Client: My target is bacterial translation initiation factor IF-1: MKNKDTIEVEGVVKATLPNALFSVKLDNGHELHATLGGRLKMHRINIMPGDRVVVNVSIYDWGKGRITYRK

My starting minibinder is: EEEEEVEEVIRELMRFFFDILPELDEIGPAPTKRFQRFFTSQIKKFRRLEEKGLSREEVEEFVRKAVEEAKEIVRELREEAEQ

Co-folded model of the target and the binder:
């Protein structure tokens, strides 16, 4: 598995954004724009402001993430 | 399992670096970028060393040095902002 340079962090969705993006404020205070992960899209999961989510973030691009789980 | 333990150590370092970012964001974009470049370079350095084989002691030493250098960089950036 080559997914070594990522971390999973938790946060709360602040808003939906154009182009299927979400504004997420992470628990450490960092804010990023995230896409919906493929598994969640496949299961037709709706992400709404206020939802608590897990975001996968690459260490190479700190302003973007991928939502992998809705709590 | 030993490989997973080493990987968890480096993930903890990644989280440590990541948790510093909001503090630097309040100072400004240039300090944040400087720290991001430092962070990325440290992980790339670790991955190159990992390819050659690292002992547990070498991993711990790398992490210790990375944390100390990160603290020094943050301290310098804060002092510059206060002047």
């Amino acid at each position: 598995m080559k997914n070594k340079d990522t971390i999973e962090v938790e946060g709360v969705v602040k808003a939906t954004l154009p182009n299927a993006l979400f504004s997420v404020k992470l628990d450490n205070g960092h804010e990023l724009h995230a896409t919906l992960g493929g598994r969640l899209k496949m299961h037709r999961i709706n992400i709404m402001p206020g939802d608590r989510v897990v975001v996968n973030v690459s260490i190479y691009d700190w302003g973007k993430g991928r939502i992998t789980y809705r709590k | 399992e030993e490989e997973e333990e080493v990987e968890e150590v480096i993930r903890e370092l990644m989280r440590f670096f990541f948790d510093i970012l909001p503090e630097l964001d309040e100072i400004g974009p240039a300090p944040t970028k400087r720290f991001q470049r430092f962070f990325t370079s440290q992980i790339k350095k670790f991955r190159r060393l990992e390819e050659k084989g690292l002992s547990r002691e070498e991993v711990e030493e790398f992490v210790r040095k990375a944390v100390e250098e990160a603290k020094e960089i943050v301290r310098e950036l804060r002092e510059e902002a206060e002047q």

How does it sit?

Consultant: The structures and changes in binding discussed here are all computed, not measured. On the binder's first helix, Phe18 lies against target Ile7, Val9, Leu26, Asn28 and His30, flanked by binder Met14 and Pro22. The second helix covers the target loop bearing Ile59, Tyr60 and Trp62, and binder Arg47 forms a salt bridge with target Asp5.

Client: How do the first round's binder edits, M14E and F18W, change binding?

Consultant: They erode predicted binding, so the starting design stays. Binder Met14 and Phe18 cover largely nonpolar surface around target Ile7, where a charge or a bulkier ring may fit poorly. The variant cannot be placed reliably, so its contacts are unknown.

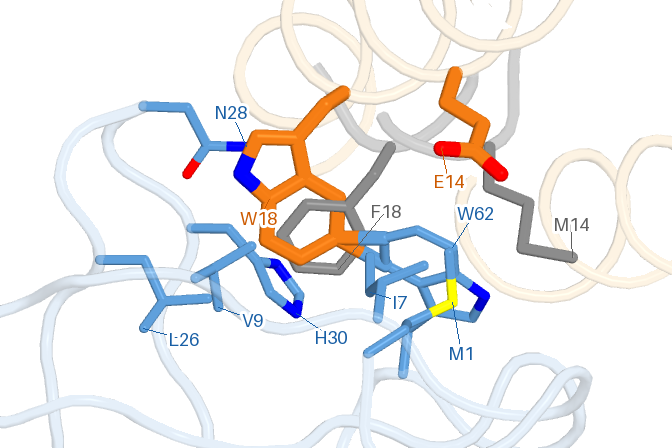
M14E and F18W near target Ile7, Val9, Leu26 and His30, with old side chains gray, new ones orange and target residues blue. Here and below, any dashes link polar atoms that lie close in one sampled model; only those that persist from model to model count as bonds in the text.

Client: How is binding affected by F39M?

Consultant: Positively, in the prediction, making this the best design so far. On the second helix, binder Phe39 touches target Ile59 and Trp62, while methionine touches only Trp62. Binder Thr40 gains hydrogen bonds to target Trp62 and the Ile59 backbone, though it leaves Tyr60. Removing the rigid ring may let that loop settle differently.

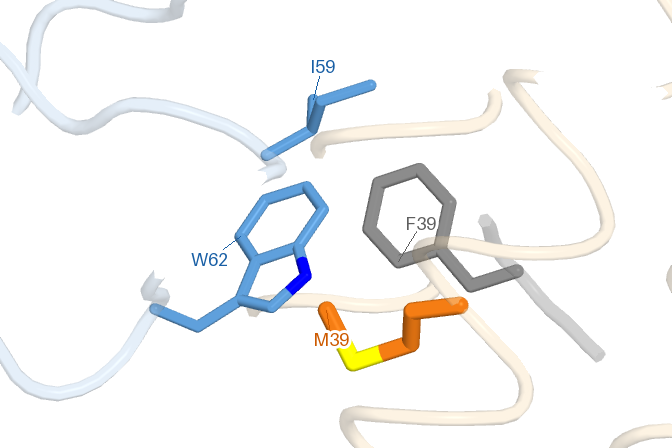
F39M beside target Ile59 and Trp62.

Client: Would adding D25E make a stronger or weaker candidate?

Consultant: Stronger, the prediction suggests, and it is carried forward. Both acids hydrogen-bond from the first helix to target His30, but glutamate's extra length may make the reach easier. Binder Leu21, Met39 and Thr40 also pack against target Trp62, Ile59 and Tyr60 respectively, while Thr40's recent hydrogen bonds disappear.

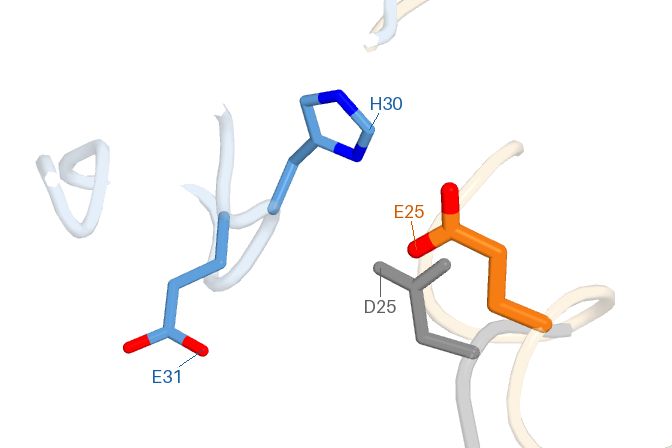
D25E beside target His30 and Glu31.

Client: What do F17L and M39A do to binding?

Consultant: They boost it in the model, and both are kept. Binder Phe17 has no lasting target contact, whereas leucine grazes target Trp62. Binder Ala39 keeps Trp62 but gives up target Ile59, and binder Leu21 gains target His30. Smaller side chains may leave the tryptophan more room, though neither edit can be credited separately.

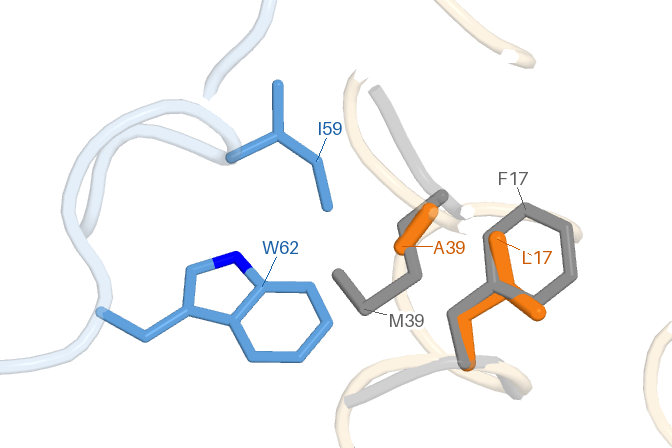
F17L and M39A near target Ile59 and Trp62.

Client: How is binding affected by F18L with D19N?

Consultant: Negatively, as predicted against the best design so far, so both are dropped. Binder Leu18 keeps the backbone hydrogen bond to target Asn28 but loses the ring's packing against Leu26 and Asn28. Binder Asn19 hydrogen-bonds to Asn28 just as aspartate does, so the leucine is the likelier cause.

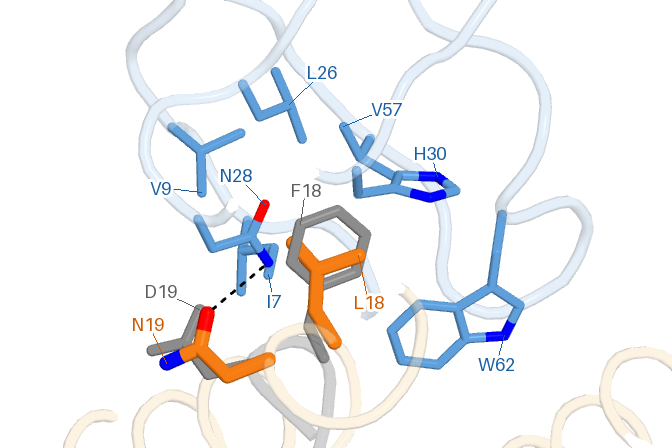
F18L and D19N near target Ile7, Leu26, Asn28 and His30.

Client: Is F18L alone a stronger or weaker candidate?

Consultant: Weaker, it seems from the model, so binder Phe18 stays. The same packing on target Leu26 and Asn28 goes, and binder Phe35 comes away from target Trp62. Leucine is hydrophobic too, but probably cannot span this patch as a broad, flat ring does.

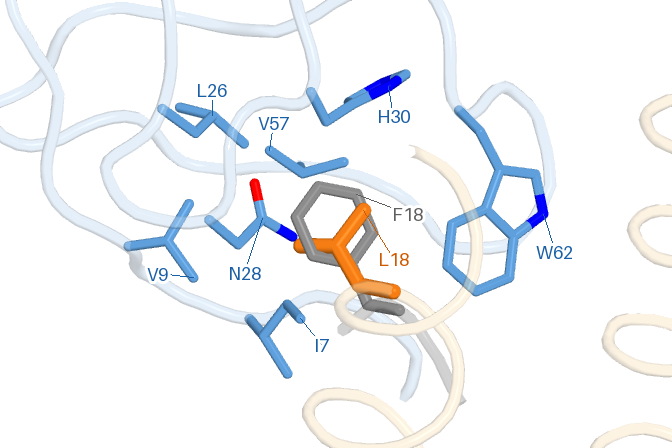
F18L among target Ile7, Val9, Leu26, Asn28 and His30.

Client: How do M14A and I43M change binding?

Consultant: They are predicted to erode it, and neither is kept. Binder Met14 rests on target Asp5, Ile7 and Ile59, while alanine only brushes the isoleucines. On the second helix, binder Met43 keeps target Ile59 but loses Asp5. The alanine may leave a hollow, though this round doesn't separate the edits.

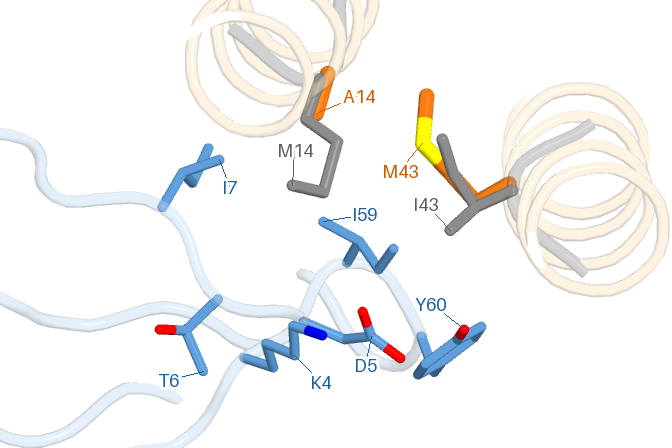
M14A and I43M near target Asp5, Ile7 and Ile59.

Client: And how is binding affected by E1S with I43M?

Consultant: Positively, by prediction, and both join the best design so far. Binder residue 1 makes no stable target contact either way. Binder Met43 keeps isoleucine's contacts with target Asp5 and Ile59 and adds Tyr60, while binder Gln36 gains a hydrogen bond to the Ile59 backbone. Methionine's longer reach is a plausible reason, but the serine may contribute.

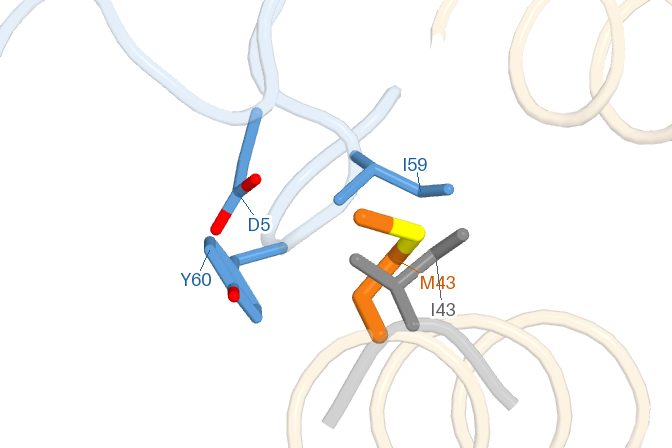
I43M beside target Asp5, Ile59 and Tyr60.

Client: Would D19N by itself be stronger or weaker?

Consultant: Neither; predicted binding is about equivalent, and binder Asp19 stays. Acid and amide both hydrogen-bond to target Asn28, which suggests the charge matters little here.

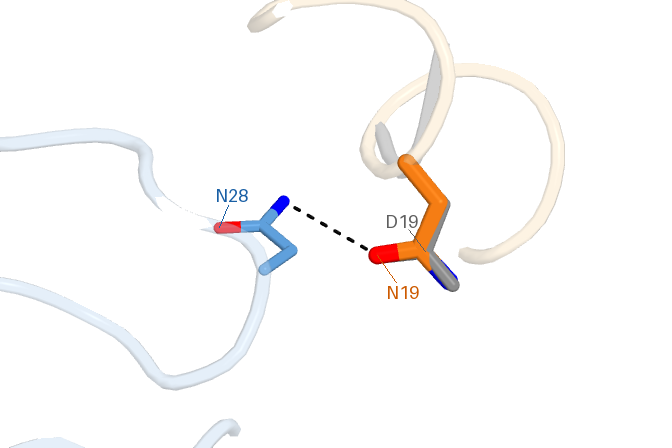
D19N beside target Asn28.

Client: What does pairing M14A with F18L do?

Consultant: It erodes modelled binding, and the pair is set aside. Binder Ala14 keeps target Ile7 and picks up Trp62, but loses Asp5, Thr6 and Ile59. Binder Leu18 stops packing on target Val9 and Asn28. Shrinking side chains a helical turn apart probably leaves the nonpolar surface poorly covered, despite new hydrogen bonds from binder Thr40.

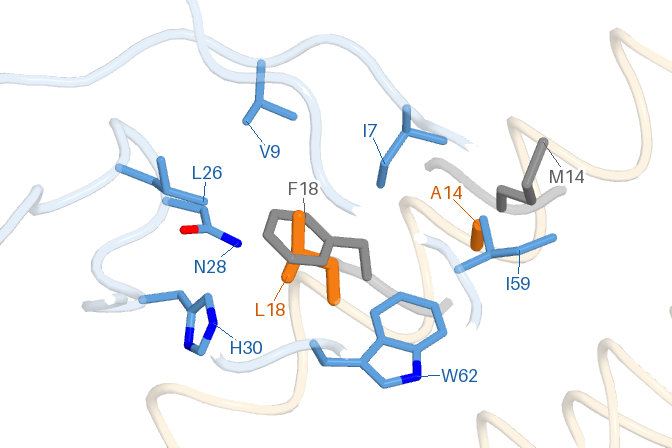
M14A and F18L near target Ile7, Val9, Ile59 and Trp62.

Client: How does binding respond to E25Q?

Consultant: Negatively, in the prediction, so binder Glu25 remains. Glutamine still hydrogen-bonds to target His30, but binder Pro22 loses touch with that histidine. Since glutamate outdoes both the shorter acid and the neutral amide, length and charge may both count.

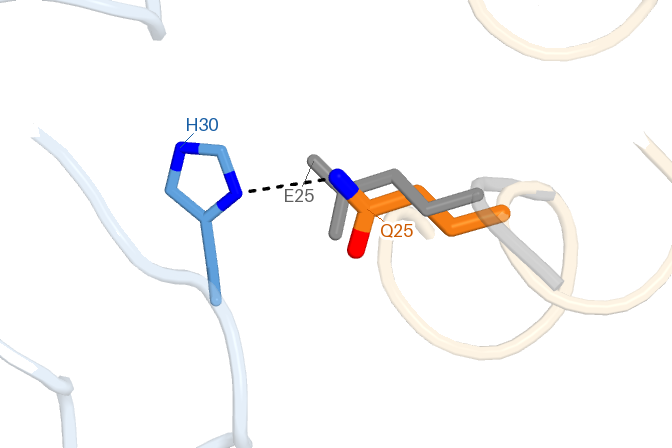
E25Q beside target His30.

Client: Is a variant with D19N and P22A stronger or weaker?

Consultant: Weaker, as modelled, and it is not kept. Binder Asn19 holds the hydrogen bond to target Asn28. Binder Pro22 lies along target Asn28, Gly29 and His30, whereas alanine reaches only Asn28. Binder Phe18 also loses its packing and backbone hydrogen bond with Asn28. D19N alone is about neutral, which points to the alanine.

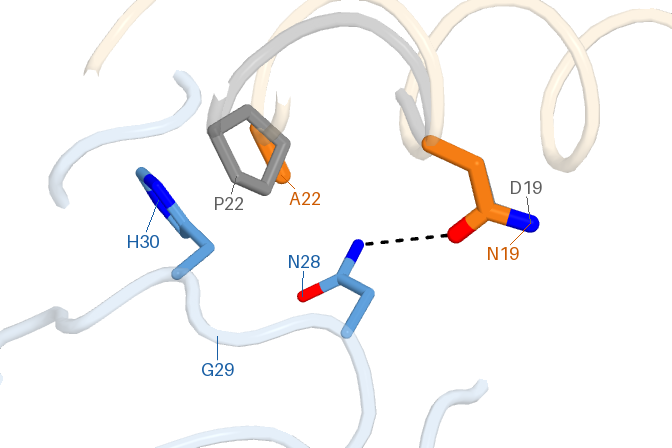
D19N and P22A near target Asn28, Gly29 and His30.

Client: How does P31A change binding?

Consultant: It leaves predicted binding about as is, and binder Pro31 stays. Neither residue engages the target steadily from this spot on the second helix.

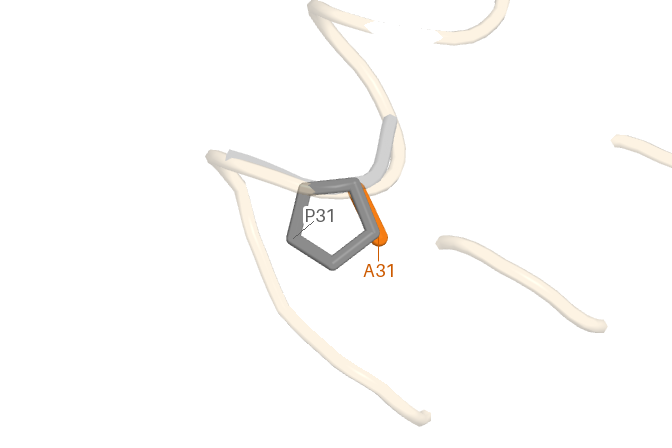
P31A, with no target residue close enough to draw.

Client: How is binding affected by P22A alone?

Consultant: Negatively, the model says, so the proline is retained. Alanine again loses target Gly29 and His30, and binder Phe18 again loses its backbone hydrogen bond to target Asn28. Proline's ring may both fit this loop and shape the helix beside it.

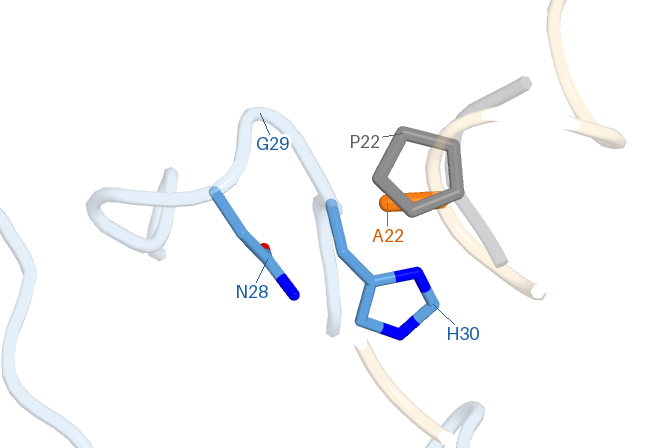
P22A beside target Asn28, Gly29 and His30.

Client: Would E7L with K44A be stronger or weaker?

Consultant: Weaker is the prediction, and neither is carried forward. Binder Glu7 forms a salt bridge with target Lys4, which leucine can only lean against. Binder Lys44 lies on target Tyr60; with alanine that contact goes, as does binder Met43's contact with the ring. Either change could be responsible, and a new salt bridge from binder Glu50 to Lys4 apparently doesn't compensate.

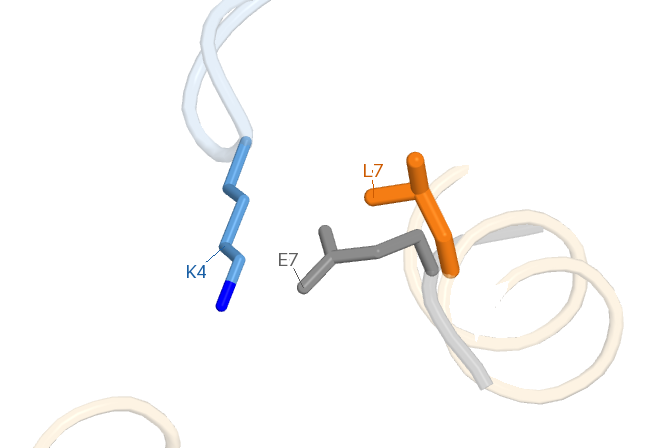
E7L beside target Lys4.

Client: What does F62Y in the binder do to binding?

Consultant: It erodes predicted binding severely and is dropped. Binder Phe62 is on the third helix, and neither it nor tyrosine has a steady target contact, so direct contacts don't explain this. The added hydroxyl might disturb the binder's own packing. Contacts do shift elsewhere, with binder Met14 leaving target Thr6 and binder Leu17 leaving target Trp62.

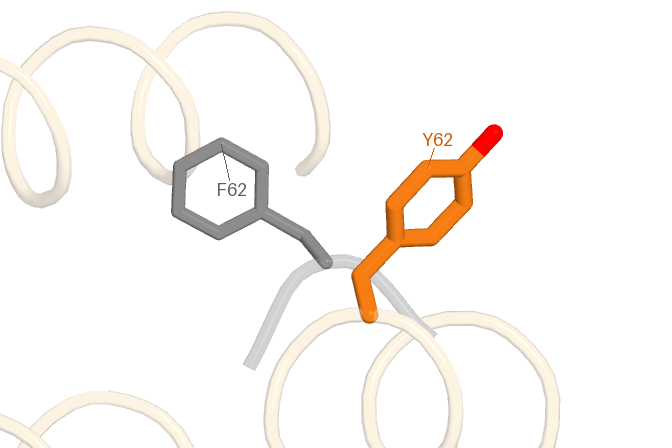
F62Y, with no target residue near enough to show.

Client: How is binding affected by R11K?

Consultant: It isn't, really, in the prediction, so binder Arg11 stays. Arginine skims target Thr6 and Ile7 from the first helix, while lysine hydrogen-bonds to the Thr6 backbone. That bond may do little more than replace one with water.

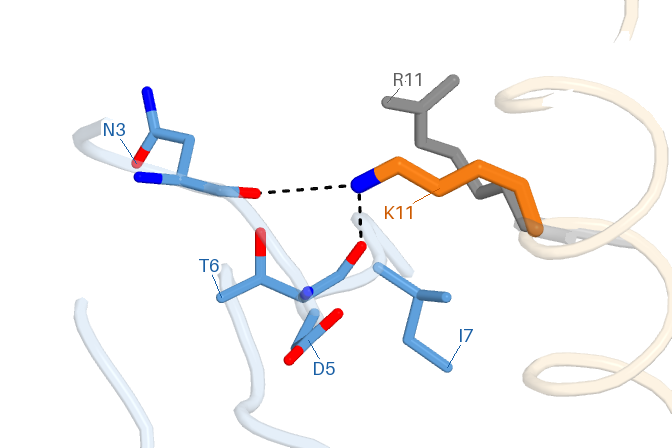
R11K near target Asn3, Asp5, Thr6 and Ile7.

Client: Would F18L with P22A be stronger or weaker?

Consultant: Far weaker, by prediction, and both are dropped. Binder Leu18 loses packing on target Ile7, Val9 and Asn28, and binder Met14 leaves target Asp5 and Thr6. Here binder Ala22 keeps all of proline's target partners, so proline's value may lie partly in shaping the helix.

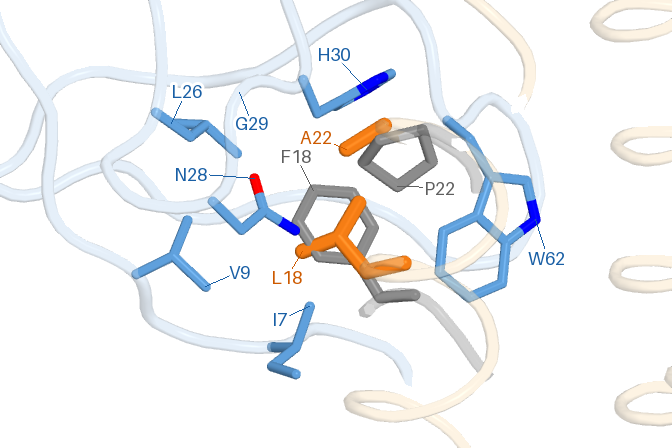
F18L and P22A near target Ile7, Val9, Asn28, Gly29 and His30.

Client: Which design is best overall?

Consultant: The one carrying E1S, F17L, D25E, F39A and I43M, with residue 39 reaching alanine by way of methionine. It is predicted to bind far better than the start, with a confidently modelled interface: SEEEEVEEVIRELMRFLFDILPELEEIGPAPTKRFQRFATSQMKKFRRLEEKGLSREEVEEFVRKAVEEAKEIVRELREEAEQ

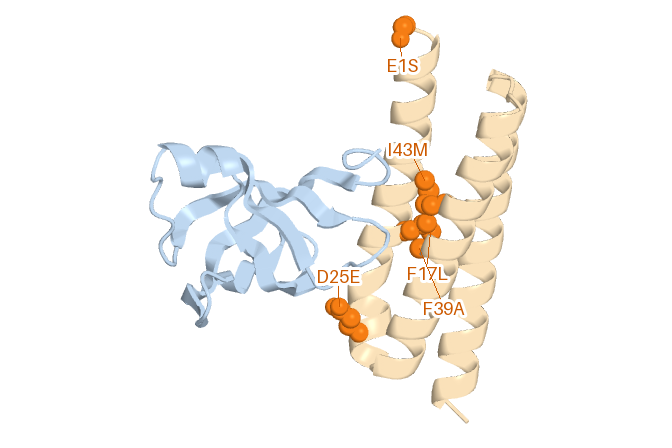
The whole final complex, with the target pale blue, the binder pale orange and side chains that differ from the start as orange spheres.

Client: So what does this target want from a binder?

Consultant: On the binder's first helix, the predictions favor phenylalanine at 18 across target Ile7, Val9 and Leu26, with proline at 22 and a long acid at 25 against target His30. A long nonpolar side chain at 14 also looks useful, though it is only ever changed alongside another edit.

Around target Ile59, Tyr60 and Trp62, they favor less bulk at binder 17 and 39, as leucine and alanine, with methionine at 43. They also favor keeping binder Glu7 and Lys44, facing target Lys4 and Tyr60. These preferences rest mostly on paired edits. Binder positions 11, 19 and 31 tolerate the substitutions tried.

The predictions disfavor shrinking binder Phe18 or replacing Pro22 with alanine, especially together, as well as neutralizing Glu25 or adding a hydroxyl to Phe62, even though it lies outside the interface.